Scientist: The target is a bacterial thioesterase superfamily protein.

Target sequence: MESFKVVRPEFLNHYGYLFGGFLLKWVDEIAWIAASRDHPGCRFVTIAMDRVEFHRSVRQGAVLRFDAIESCRGNTSLSYSVHVFADDLQTGDEEPIFTTCITFVRVDEEGRKIPLSPPGS

Starting binder: NEEFIMRFTVNGKEFVLRAYYEDGKIDLYIYDENGDEIDFPYDAEFTDDIFEYAGYVIEEFIEYYEKQQ

This is the structural model for those sequences.
């Protein structure tokens, strides 16, 4: 699933770069949306992000492109590979700024782990 | 309380952040690759979004850790 965000002034630290907190919030939200669309009727909670690397050069006015793709499936768990790119609107060049593998578990209404649905349900 | 784990790397070294959500409060702990807690000063602005808050704290930790190099 592909998604886009504009880095607005309210998202910047005092150095004029994007706060990592907003980036992580968006990564989780976008990957969760991808998982929920790929697995209708499942309730997911995020339990982990792995291989997190922050890049510190994202300025105001950058357009971020998020690419979230299912990478792994367990009995109760689902993992997505998320790649984030910063787009330079003047040149059209892209650079990778963030990568992670985010893991969800399926839960019931009480928060207990339950198996993923069979494929095609 | 809920638990969220983030594994990240700074200069080739691995770290783990564990986040707990308890009584409307988010508690964060950072550990080295040996499982020893790293106590560092941070003043990240609290927020009720666990991923946003974790991101602020990790950003301050990376700056702190790189300064120790």
């Amino acid at each position: 699933m592909e998604s886009f965000k504009v880095v607005r002034p309210e998202f910047l630290n005092h150095y004029g770069y994007l706060f990592g907190g907003f980036l992580l919030k968006w990564v989780d939200e976008i990957a969760w949306i991808a998982a929920s669309r790929d697995h209708p009727g499942c309730r997911f909670v995020t339990i982990a992000m792995d291989r997190v690397e922050f890049h510190r050069s994202v300025r105001q006015g950058a357009v971020l492109r998020f690419d979230a793709i299912e990478s792994c499936r367990g009995n109760t768990s689902l993992s997505y590979s998320v790649h984030v790119f910063a787009d330079d609107l003047q040149t059209g060049d892209e650079e990778p700024i963030f990568t992670t593998c985010i893991t969800f578990v399926r839960v019931d209404e009480e928060g207990r782990k339950i198996p993923l649905s069979p494929p095609g349900s | 309380n809920e638990e969220f784990i983030m594994r990240f790397t700074v200069n080739g070294k691995e770290f783990v952040l564990r986040a707990y959500y308890e009584d409307g409060k988010i508690d964060l702990y950072i550990y080295d690759e040996n499982g020893d807690e790293i106590d560092f000063p941070y003043d990240a602005e609290f927020t009720d979004d666990i991923f946003e808050y974790a991101g602020y704290v990790i950003e301050e930790f990376i700056e702190y850790y790189e300064k120790q190099q």

Colleague: All the complexes are modeled, and every binding outcome is a prediction rather than a measurement.

Scientist: What do D49S and Y56T do to the starting binder?

Colleague: The binder's loop residue D49 rests against target K25, and its helix residue Y56 against target F19 and G21. The mutant ranks about level, so the start remains the running best. S49 still meets K25, while T56 only grazes G21, suggesting that the ring at 56 is dispensable.

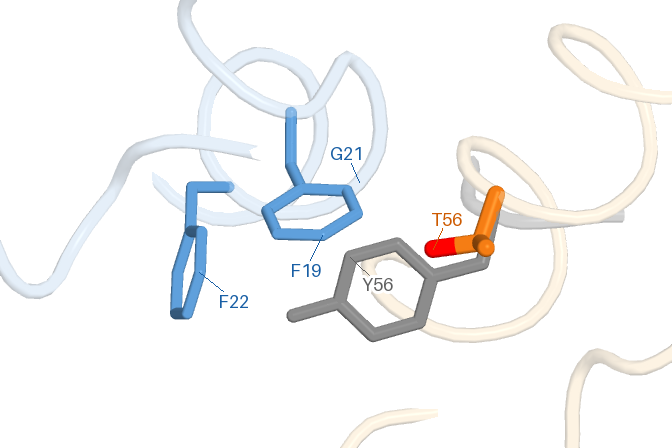
Y56T near target F19, G21 and F22, with the old side chain gray, the new one orange and target residues blue. Only one of the repeated predictions is pictured each time, with dashes for its possible hydrogen bonds; the text goes by what most predictions agree on, which may be fewer bonds.

Scientist: What about F4I and F8Y, in the binder's first strand?

Colleague: F4 lies along target T46 through M49, and F8 against target V52. This mutant is predicted to bind better and becomes the running best. I4 only brushes T46 through A48, Y8 keeps the V52 contact, and binder M6 loses its contacts. That thinner interface doesn't explain the gain.

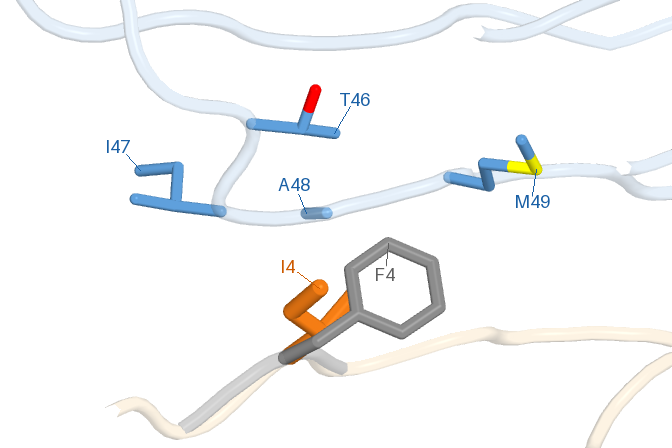
F4I beside target T46, I47, A48 and M49.

Scientist: And R7I with E59H?

Colleague: Binder R7 makes backbone hydrogen bonds to target M49, R51 and V52, plus a salt bridge to D50. E59, in the binder's helix, hydrogen-bonds to the backbone of target G20. The pair scores below the running best. I7 keeps the backbone pairing and H59 still touches G20, but both polar side-chain interactions vanish, and either loss could be responsible.

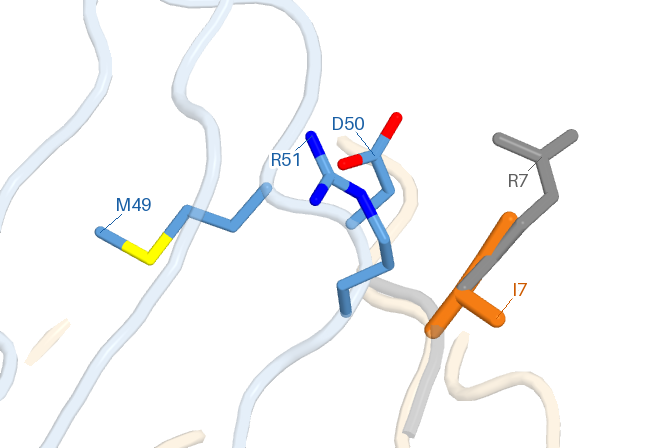
R7I with target M49, D50 and R51.

Scientist: How do E45Y and E52V fare?

Colleague: In the binder, loop residue E45 has no stable partner, while helix residue E52 touches target G21, F22 and K25, forming a salt bridge with the lysine. The mutant ranks higher, and both mutations carry forward. Y45 reaches target F19, and the new valine retains all three neighbors. Binder D49 takes over the bridge to K25, M6 regains target L24 and M49, and Y56 loses its contacts. Added nonpolar contact with the charge still paired may help, though neither mutation is isolated.

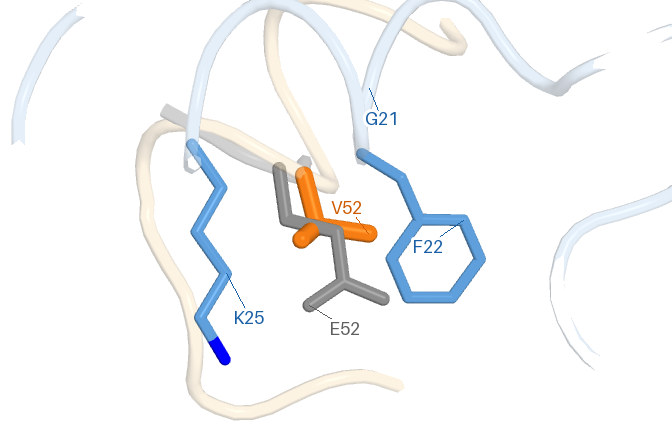
E52V beside target G21, F22 and K25.

Scientist: What happens with R7Y and E59I?

Colleague: Binder R7 pairs with target D50, and E59 bonds to target G20. Replacing them gives a mutant predicted to bind worse. Y7 touches D50 without offering a positive charge, and I59 shifts to target F54. Nonpolar contact apparently doesn't compensate for the lost polar bonds.

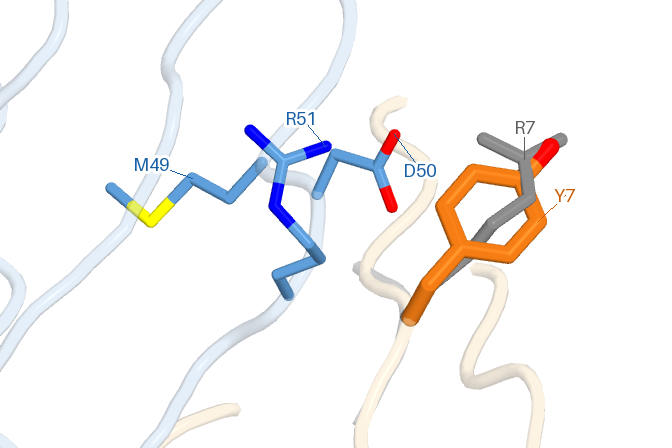
R7Y near target M49, D50 and R51.

Scientist: And R7N with D49L?

Colleague: Binder R7 and D49 form salt bridges with target D50 and K25, respectively. This mutant scores far below the running best. N7 hydrogen-bonds to D50 and L49 leans on K25, but both are neutral. Losing two charge pairs together plausibly explains the large drop.

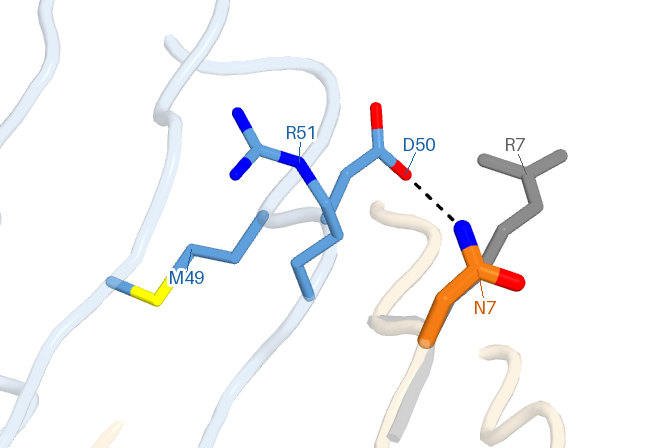
R7N alongside target M49, D50 and R51.

Scientist: What comes of I5V and M6I?

Colleague: Binder I5 pairs through its backbone with target I47 and M49, while M6 touches target L24 and M49. The ranking is essentially unchanged, so neither is kept. V5 preserves the hydrogen bonds, and I6 trades L24 for target V52, probably an even exchange.

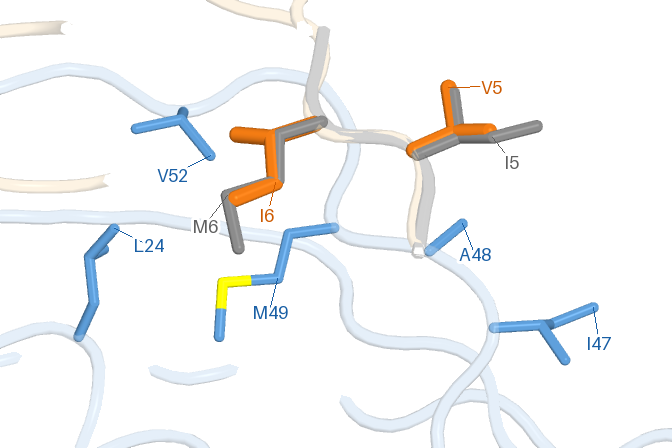
I5V and M6I among target L24, I47, A48, M49 and V52.

Scientist: How about I4Y and D49E?

Colleague: Binder I4 lightly touches target T46, I47 and A48, and D49 bridges to target K25. The mutant ranks lower. Y4 settles against T46 alone, and E49 keeps the bridge. Binder E63 gains a hydrogen bond to target Y15, while binder V52 loses target F22. The larger side chains may shift the fit, but the contacts give no clear cause.

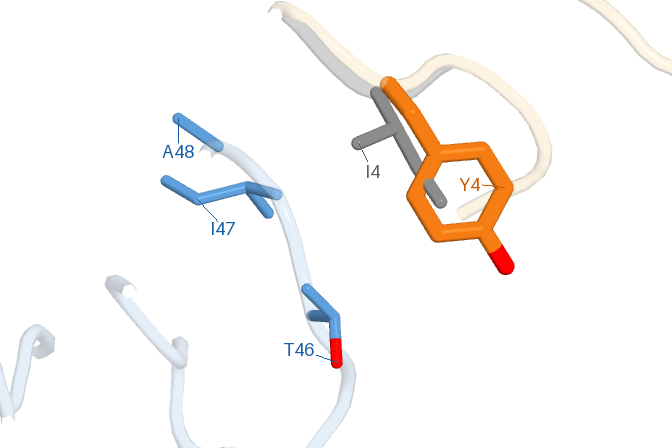
I4Y next to target T46, I47 and A48.

Scientist: What do Y8I and G55Y do?

Colleague: Binder Y8 sits against target V52, and G55, in the helix, skims target G20, G21 and L24. The mutant is predicted to bind far worse and cannot be placed reliably on the target. A tyrosine probably won't fit where glycine lets the helix approach closely, although Y8I may contribute.

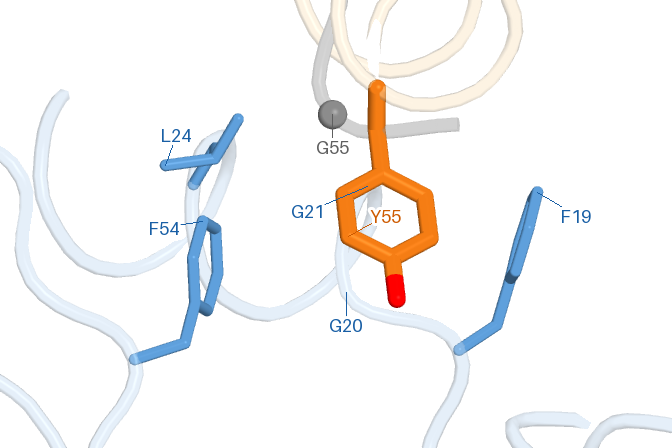
G55Y with target F19, G20, G21, L24 and F54.

Scientist: And I4E with Y8W?

Colleague: Binder I4 grazes the target strand from T46 to A48, and Y8 meets target V52. This pair scores below the running best. E4 and W8 keep those contacts, while binder M6 loses target M49 and Y56 regains target F19. A charge beside that uncharged strand could be costly, as could the bulkier ring.

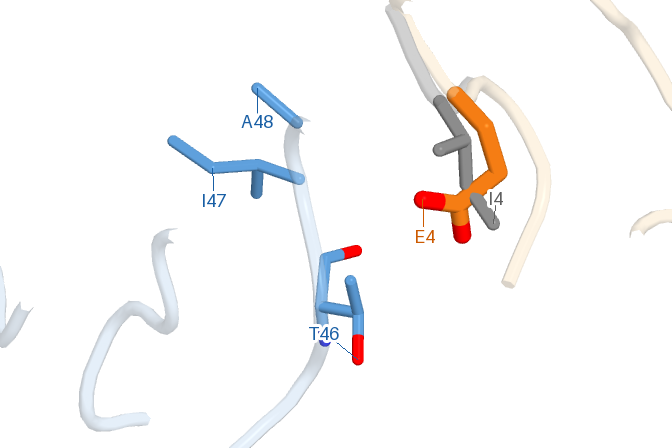
I4E beside target T46, I47 and A48.

Scientist: Where do E2Q and I5A land?

Colleague: Binder E2 has no lasting target contact, and I5 bonds to the backbone of target I47 and M49. The mutant scores above the running best and replaces it. Q2 brushes target T46, A5 keeps the backbone bonds, and I4 sits more firmly on I47, though R7 loses its backbone bond to target R51. The strand may seat better, through either mutation or both.

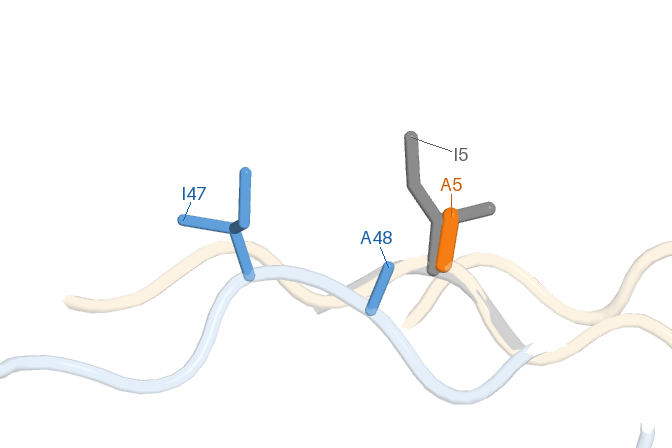
I5A near target I47 and A48.

Scientist: What about M6L and D49N?

Colleague: Binder M6 now touches only target L24, and D49 still bridges to target K25. They rank about even with the running best, which stays. L6 switches to target M49, and N49 touches K25 without the bridge. Binder Q2 and R7 gain hydrogen bonds to the target backbone, so the bridge may be either minor or compensated.

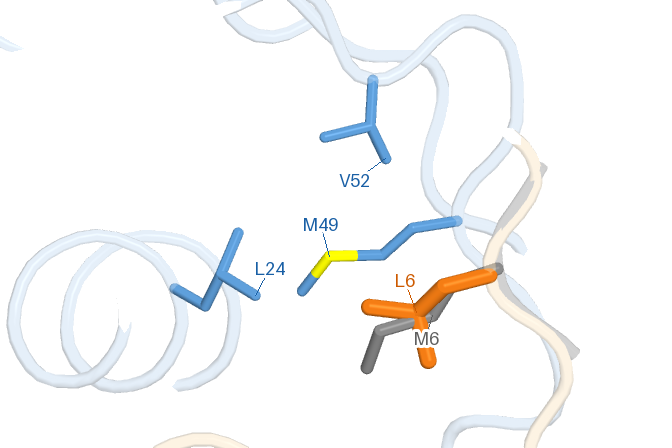
M6L among target L24, M49 and V52.

Scientist: And V52Q with A54W, in the binder's helix?

Colleague: Binder V52 nestles against target G21, F22 and K25, while A54 just reaches target L24. The mutant ranks far lower, with no dependable bound arrangement. Since the similarly sized glutamate is accommodated at 52 in earlier designs, crowding by tryptophan seems the likelier cause, though the two aren't separated.

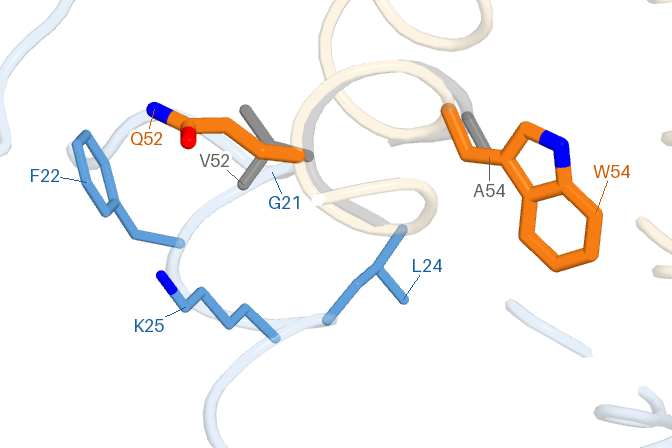
V52Q and A54W with target G21, F22, L24 and K25.

Scientist: How do R7K and E14F compare?

Colleague: Binder R7 bridges to target D50, and E14, in the second strand, grazes target R51. The result is predicted to bind worse. K7 keeps the salt bridge, while F14 finds no steady partner. Arginine's shape may matter beyond its charge, or E14 may supply a useful attraction to R51.

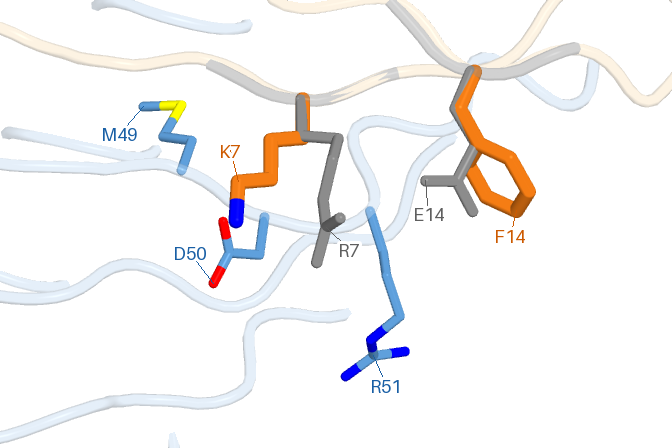
R7K and E14F near target M49, D50 and R51.

Scientist: What happens with Y8F and V10S?

Colleague: Binder Y8 rests on target V52, and V10 makes no consistent contact. The mutant scores much like the running best and isn't adopted. F8 touches V52 more lightly, S10 stays off the target, binder M6 loses target L24, and Q2 gains a bond to target T46. The tyrosine hydroxyl seems inessential.

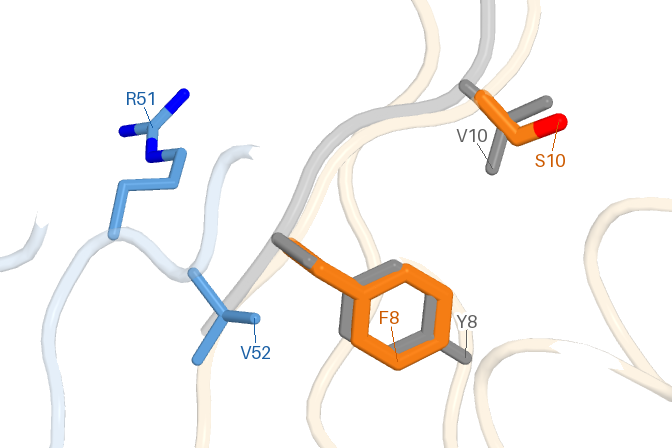
Y8F and V10S with target R51 and V52.

Scientist: And R7F with E59D?

Colleague: Binder R7 has its salt bridge to target D50, while E59 both bonds to and lies against target G20. This mutant ranks far lower. F7 keeps the backbone pairing but loses the bridge, and the shorter D59 retains only the hydrogen bond. The missing charge is a likely contributor, though the contacts don't explain why this drop is so large.

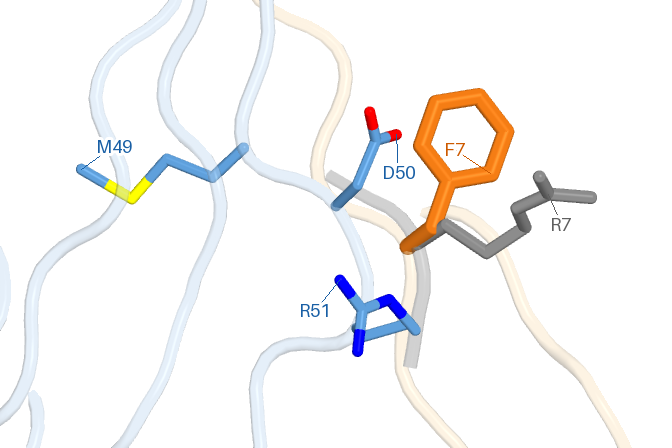
R7F beside target M49, D50 and R51.

Scientist: Which design is best overall?

Colleague: The one carrying E2Q, F4I, I5A, F8Y, E45Y and E52V. It is predicted to bind far better than the start, with a confidently modeled interface.

Final binder: NQEIAMRYTVNGKEFVLRAYYEDGKIDLYIYDENGDEIDFPYDAYFTDDIFVYAGYVIEEFIEYYEKQQ

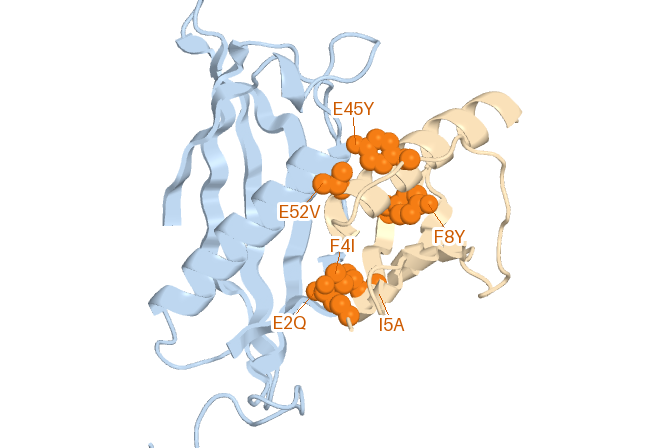
The final complex, with the target pale blue, the binder pale orange and side chains that differ from the start as orange spheres.

Scientist: What does this target want from a binder?

Colleague: The predictions favor a strand whose positions 5 and 7 pair with the backbone of target I47, M49 and V52. Alanine suffices at 5. Arginine is favored at 7, facing target D50: every mutant replacing it ranks lower, though each carries a second mutation. Isoleucine suits 4, beside target T46 and I47, a medium nonpolar side chain suits 6, and tyrosine or phenylalanine suits 8.

On the binder's helix, F51, which is never varied, spans target L24, K25, D28, T46 and M49. The favored design has valine at 52 against target G21, F22 and K25, and glutamate at 59 reaching target G20. Binder D49 pairs with K25, although serine and asparagine appear tolerated.

With the caution that all the mutations come in pairs, the predictions argue against tyrosine or glutamate at 4, against giving up the arginine at 7, and especially against large rings at 54 and 55, where the helix runs close to the target.